# Nanobody swaps against Mycobacterium tuberculosis MT0529

This site on the uncharacterized protein MT0529 posed a mixed chemical problem: a binder had to cover hydrophobic side chains on helices, accommodate the charged residues beside them, and meet the polar backbone of the N-terminal loop. All structures and outcomes here were computed, and none came from an assay.

Target sequence: MSRPQVELLTRAGCAICVRVAEQLAELSSELGFDMMTIDVDVAASTGNPGLRAEFGDRLPVVLLDGREHSYWEVDEHRLRADIARSTFGSPPDKRLP

Starting nanobody (VHH): DVQLVESGGGLVQPGGSLRLSCAASGFTSDNYLMGWFRQAPGKEREFIGAISWKKGHAFYAVSVKGRFTISRDNSKNTLYLQMNSLRPEDTAVYYCAAAVINPEATVNEVYWGQGTLVTVSS

Structure prediction before any mutation:
Amino acid sequence: MSRPQVELLTRAGCAICVRVAEQLAELSSELGFDMMTIDVDVAASTGNPGLRAEFGDRLPVVLLDGREHSYWEVDEHRLRADIARSTFGSPPDKRLP
Amino acid sequence: DVQLVESGGGLVQPGGSLRLSCAASGFTSDNYLMGWFRQAPGKEREFIGAISWKKGHAFYAVSVKGRFTISRDNSKNTLYLQMNSLRPEDTAVYYCAAAVINPEATVNEVYWGQGTLVTVSS
């Protein structure tokens, strides 16, 4: 089962985006999620315009498993809780006697 | 092998307190999360809170903030859940869980205890 996936949507020249990326990188090593940074303008120019179209007006945006989690900042308390829920999931659904 | 053993469950009256323990063994590093979950009959499992073992950072679900406290005893490799001001809706099986974090792996190895029953009833 793969780890939780966090994507940070960014734009060039965005100082807040850099700070949020650094915060997420530190959290990823503590909480055990994968992260990647996506420049929405690059994505649009390479065949994926949807991210800029949906999120480009409120960057940076944090996605957790493809769904918007926060924007402009990391909602750290909620992210920690959601990462824990995703990481642990349910116990194996094996109601074996 | 990693093993988690919960203890401390039982019957308690509303407004009472109870302390759960989770004894952990078998870890080969200190980079893991430990947490508490609960599940009432017929309900989804609910996250209570967790602690990053290496850094000691505890964090909680909103539903229990202010009433429950997570702590650890590093020397005994034991996680605790102190539950105060208990209410009937806190009745559930409480589970300890751990996720071993390896930055070079694609998955976190997850382990669960067998659970301990807490009943809050007059």

Numbering is sequential along each chain, not by an antibody scheme. Each variant was made from the incumbent, the best design up to that point. Residues belong to the binder unless marked as the target's.

## L33I

The model suggested that L33I left affinity about where it was, so the starting design stayed. In CDR1, leucine lay against target L31. Isoleucine kept that contact and also reached target F88, to no evident benefit.

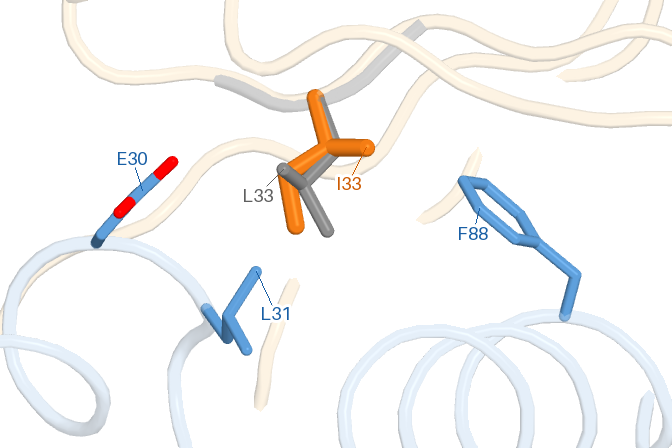
L33I beside target E30, L31 and F88, with the old side chain gray, the new one orange and target residues blue. In every panel, a dashed line is a polar contact in that particular model; a bond that most other predictions lack is treated as absent in the text.

## K55R/H57Y/V110I

Introducing K55R/H57Y/V110I gave steady predicted binding, and the swaps were not kept. In CDR2, R55 added salt bridges to target E26 and E30, while Y57 lost histidine's hydrogen bonds to target E30 and R80. In CDR3, I110 retained target F88 but lost target T87. Gains and losses may have cancelled.

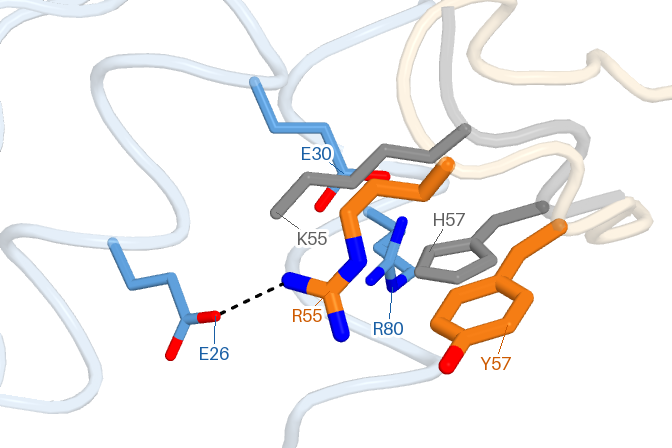
K55R and H57Y with target E26, E30 and R80.

## N108Q

After N108Q, the binder was predicted to hold the target more loosely than the incumbent did. This CDR3 asparagine had hydrogen-bonded to the backbone of target G32. Glutamine, a methylene longer, traded that bond for contacts with target S2 and T87, suggesting that the shorter amide fitted better.

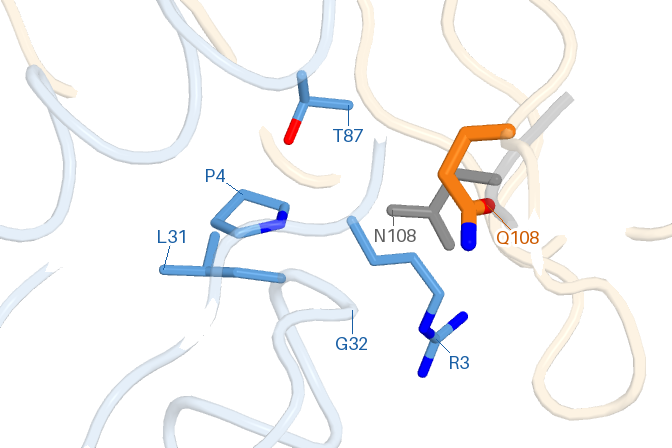
N108Q with target R3, G32 and T87.

## A105L/T106P/V107T

In predicted binding, the A105L/T106P/V107T variant was slightly improved, and it became the incumbent. Within CDR3, proline gave up a backbone hydrogen bond to target R3, but L105 gained one, and N108 also bonded to that arginine. T107 lay against target M1 as valine had. No single swap could be credited.

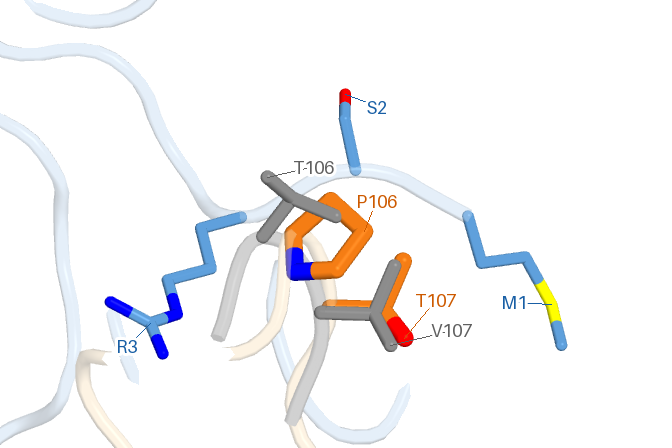
V107T and T106P with target M1, S2 and R3.

## A97M

With A97M, computed binding came out weaker than for the incumbent. Both side chains met target F88 from the base of CDR3, but F59 lost target A84 and V110 lost target T87. The longer methionine may have nudged the surfaces apart.

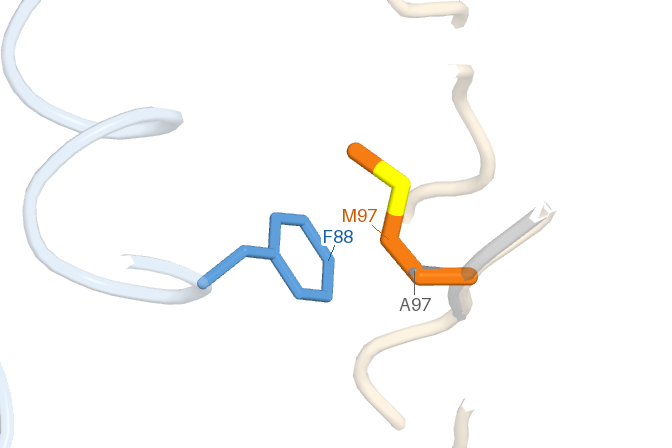
A97M with target F88.

## P106D/N108E

With P106D/N108E, predicted affinity fell sharply. D106 restored a backbone bond to target R3 and E108 formed a salt bridge with it, but the bond to target G32 disappeared, as did W112's contact with target F88. Pairing charges apparently could not make up for the disturbed fit.

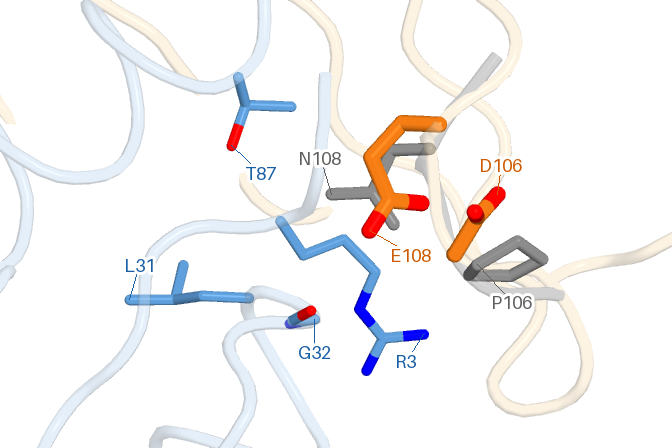
N108E and P106D with target R3, G32 and T87.

## N102S/L105A/T107E

The model suggested that N102S/L105A/T107E left affinity lower than before. These CDR3 positions kept their backbone bonds to target R3 or their contact with target M1, whose backbone E107 also bonded. N108 lost its hydrogen bond to target R3, but the contacts offered no clear cause.

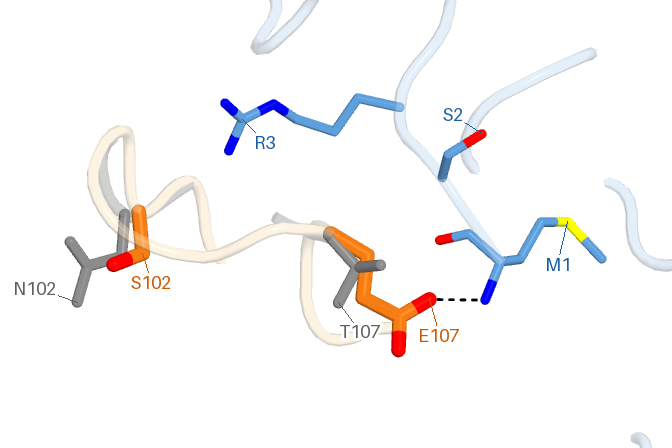
T107E and N102S with target M1, S2 and R3.

## F59A

Introducing F59A gave tighter predicted binding, and the swap was carried forward. The CDR2 phenylalanine had spanned target L31, R80, A81 and A84. Alanine sat against target H77, R80 and A81, while H57 gained packing against target R80. Removing the ring plausibly let CDR2 settle closer to the helix.

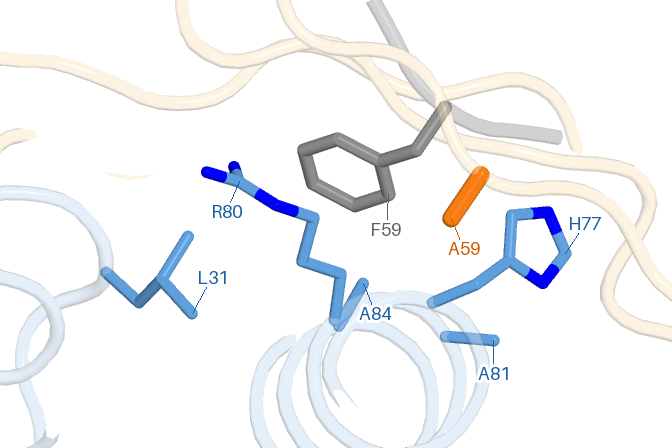
F59A with target L31, H77, R80, A81 and A84.

## H57N/A99L/P106G

After H57N/A99L/P106G, the modelled hold on the target was looser than the incumbent's. N57 kept the hydrogen bond to target E30 but not to target R80. In CDR3, L99 reached beyond target F88 to target T87, and G106 gained a backbone bond to target R3 as N102 and L105 lost theirs. Any of the swaps could have contributed.

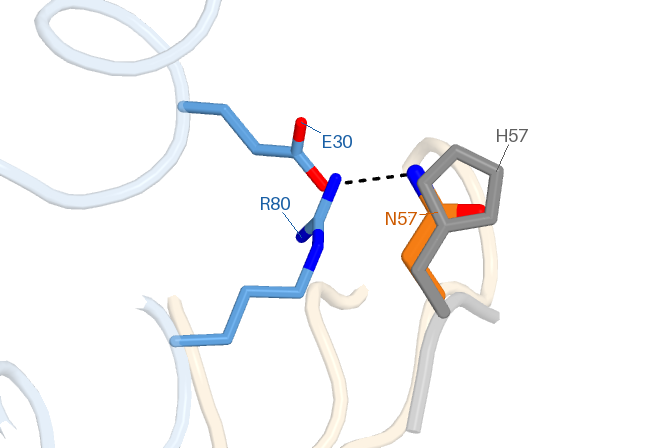
H57N with target E30 and R80.

## P103Q/N108Y

The P103Q/N108Y variant was impaired in predicted binding. Where proline had only grazed the target, Q103 in CDR3 hydrogen-bonded to target R3 and S28. Y108 kept the bond to target G32 and added others to target L31 and T87. However, V110 came off target F88, so accommodating the ring may have cost packing nearby.

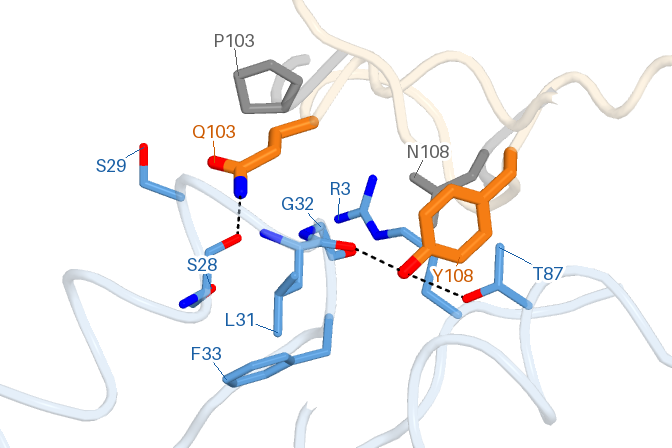
N108Y and P103Q with target R3, S28, L31, G32 and T87.

## L33I/G35Y

With L33I/G35Y, computed binding came out far weaker than for the incumbent. I33 still met target L31. In CDR1, glycine had only brushed target F88, whereas Y35 pressed against target A84 and F88, and A99 lost the latter. Since L33I alone had been neutral earlier, crowding by tyrosine was the likelier cause.

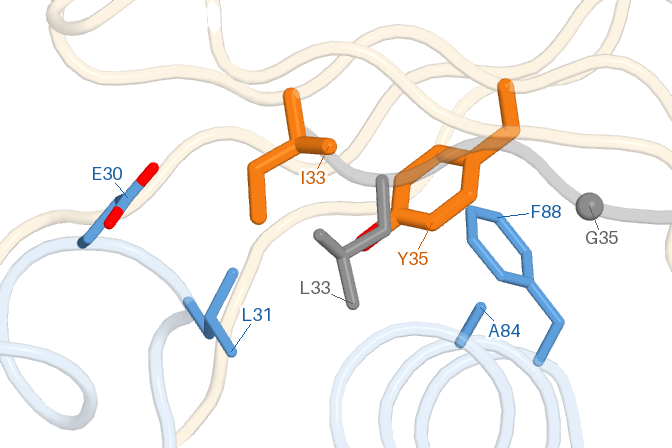
L33I and G35Y with target L31, A84 and F88.

## L33Y/K55Y/A99Y

With L33Y/K55Y/A99Y, predicted affinity dropped steeply. Y33 gained hydrogen bonds to target E30 and R80, and Y55 stayed against target E30, but S52 in CDR2 lost that glutamate entirely. Y99 spread over target A84, T87 and F88. The added rings probably displaced better-fitting contacts.

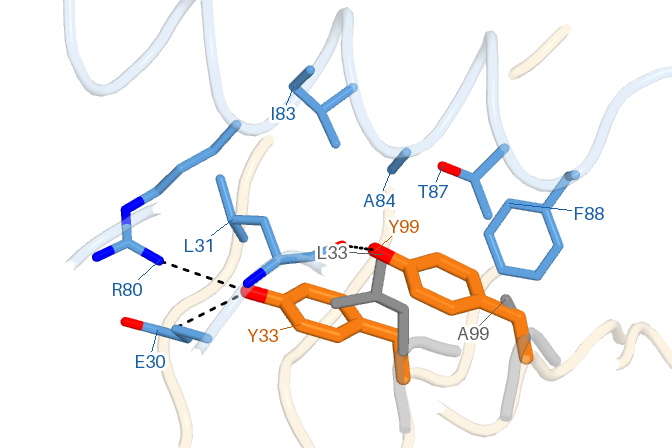
L33Y and A99Y with target E30, R80, A84, T87 and F88.

## A99W/N108Q

The model suggested that A99W/N108Q left affinity far lower than before. Alanine had touched only target F88, while tryptophan also reached target R3, L31, G32 and T87. Q108 again lacked the bond to target G32. The indole may have intruded where N108 had anchored the loop.

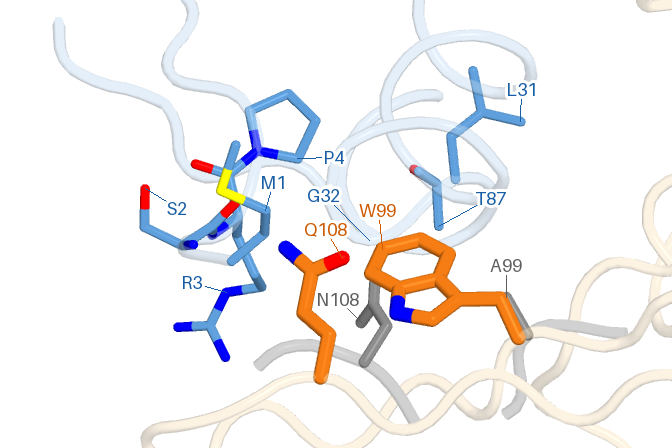
N108Q and A99W with target S2, R3, L31, G32 and T87.

## K55R/P106G/N108W

Introducing K55R/P106G/N108W gave much looser predicted binding. R55 rested on target E30 as lysine had, and G106 gained a backbone bond to target R3. W108 exchanged asparagine's hydrogen bonds for packing against target L31, G32 and T87. L33 and I101 both lost target L31, possibly displaced by the ring.

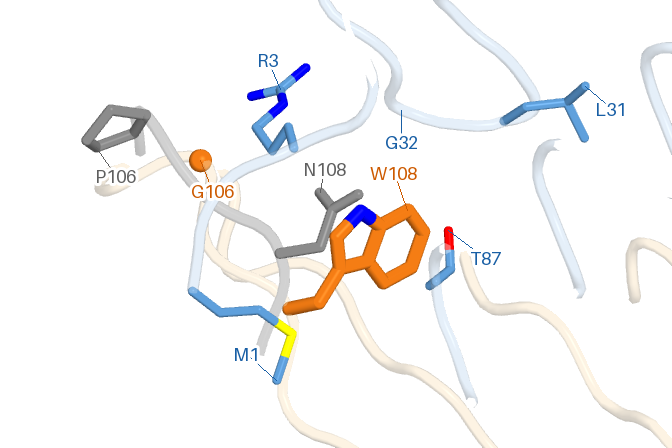
N108W and P106G with target R3, L31, G32 and T87.

## A99Q

After A99Q, the binder was expected to hold the target far more loosely than the incumbent did. Glutamine kept contact with target F88 and added a hydrogen bond to target T87, while N108 lost packing against target R3. This lone swap suggested that position 99 had little room, consistent with every other variant that enlarged it.

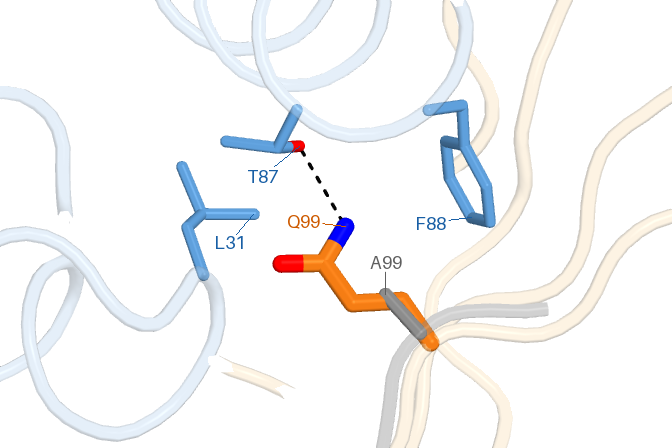
A99Q with target L31, T87 and F88.

## H57S/L105T

In modelled binding, the H57S/L105T variant was impaired. T105 preserved the backbone bond to target R3, but the short S57 scarcely reached target E30 and R80. Losing histidine's bonds and packing was a plausible cause, despite a new salt bridge from K55 to target E30.

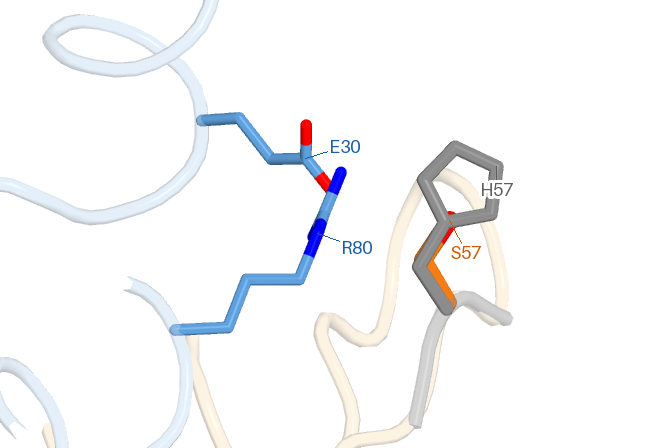
H57S with target E30 and R80.

## L105A/T107E

With L105A/T107E, predicted binding came out about equal to that of the incumbent, which stayed. A105 and N108 lost hydrogen bonds to target R3, while E107 added one to the backbone of target M1. This pointed to N102S as the liability in N102S/L105A/T107E, although that variant had lacked F59A.

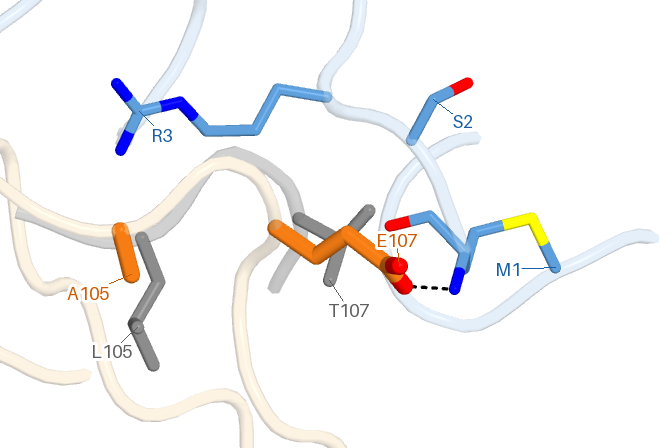
T107E and L105A with target M1, S2 and R3.

## Y32I/K54R

With Y32I/K54R, predicted affinity rose slightly, and the variant became the incumbent. Neither position 32 in CDR1 nor position 54 in CDR2 touched the target consistently, before or after. L33 shifted from target L31 to target A84, hinting at an indirect effect, but the contacts did not explain the gain.

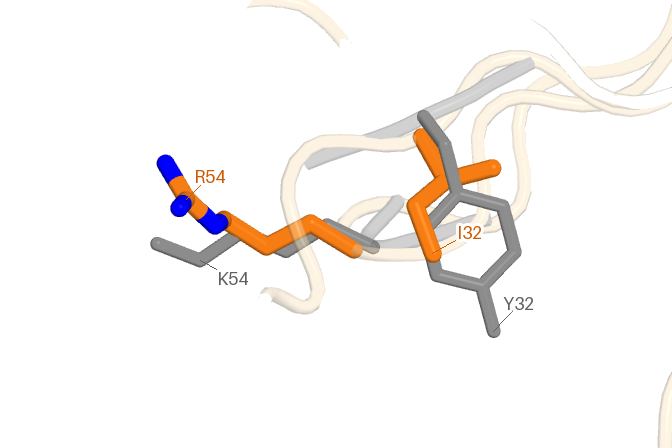
Y32I and K54R, with no target residue near enough to be drawn.

## K55T/H57I/E109D

The model suggested that K55T/H57I/E109D left affinity essentially unchanged, and the swaps were not kept. I57 lost histidine's hydrogen bonds but still lay against target R80, while T55 gained a bond to target E30, perhaps compensating. Position 109 in CDR3 had no lasting target contact in either form.

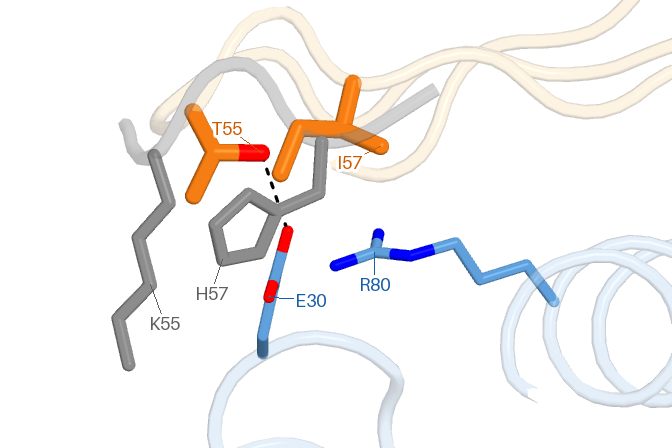
H57I and K55T with target E30 and R80.

## The resulting design

The best design overall carried Y32I/K54R/F59A/A105L/T106P/V107T. It was predicted to bind far better than the start, with a confidently modelled interface.

Final sequence: DVQLVESGGGLVQPGGSLRLSCAASGFTSDNILMGWFRQAPGKEREFIGAISWRKGHAAYAVSVKGRFTISRDNSKNTLYLQMNSLRPEDTAVYYCAAAVINPELPTNEVYWGQGTLVTVSS

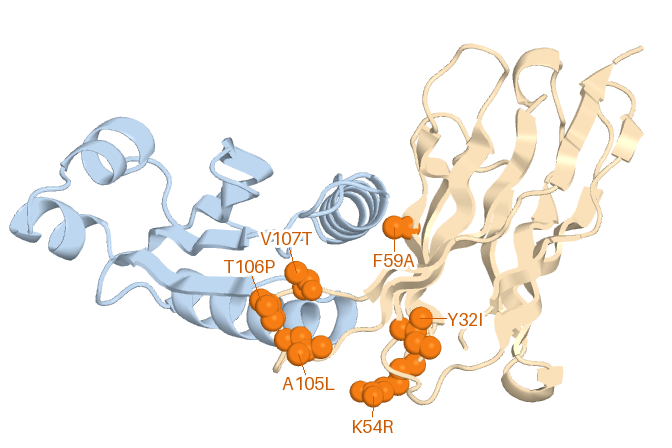
The whole final complex, with the target pale blue, the binder pale orange and side chains that differ from the start as orange spheres.

## What this target wants from a binder

The predictions favored a hydrophobic cradle for target F88, built from L33, F37, V110 and W112 together with small alanines at 97 and 99. Along the same helix, F47 covered target A81, A84 and R85, and alanine suited position 59 better than phenylalanine.

Around target E30 and R80, they favored hydrogen-bonding side chains such as S52 and H57. Isoleucine at 57 was tolerated alongside T55, whereas variants with serine or asparagine at 57 fared worse. In CDR3, I101 covered target L31 and G32, the backbone at 102 and 105 bonded to target R3, and the short amide of N108 reached the backbone of target G32.

The changes to avoid were added bulk at 35, 97 or 99 and replacement of N108. Every variant containing one of these lost predicted affinity, though many carried other swaps too. At this site, extra contacts or a new salt bridge were no guarantee of better predicted binding.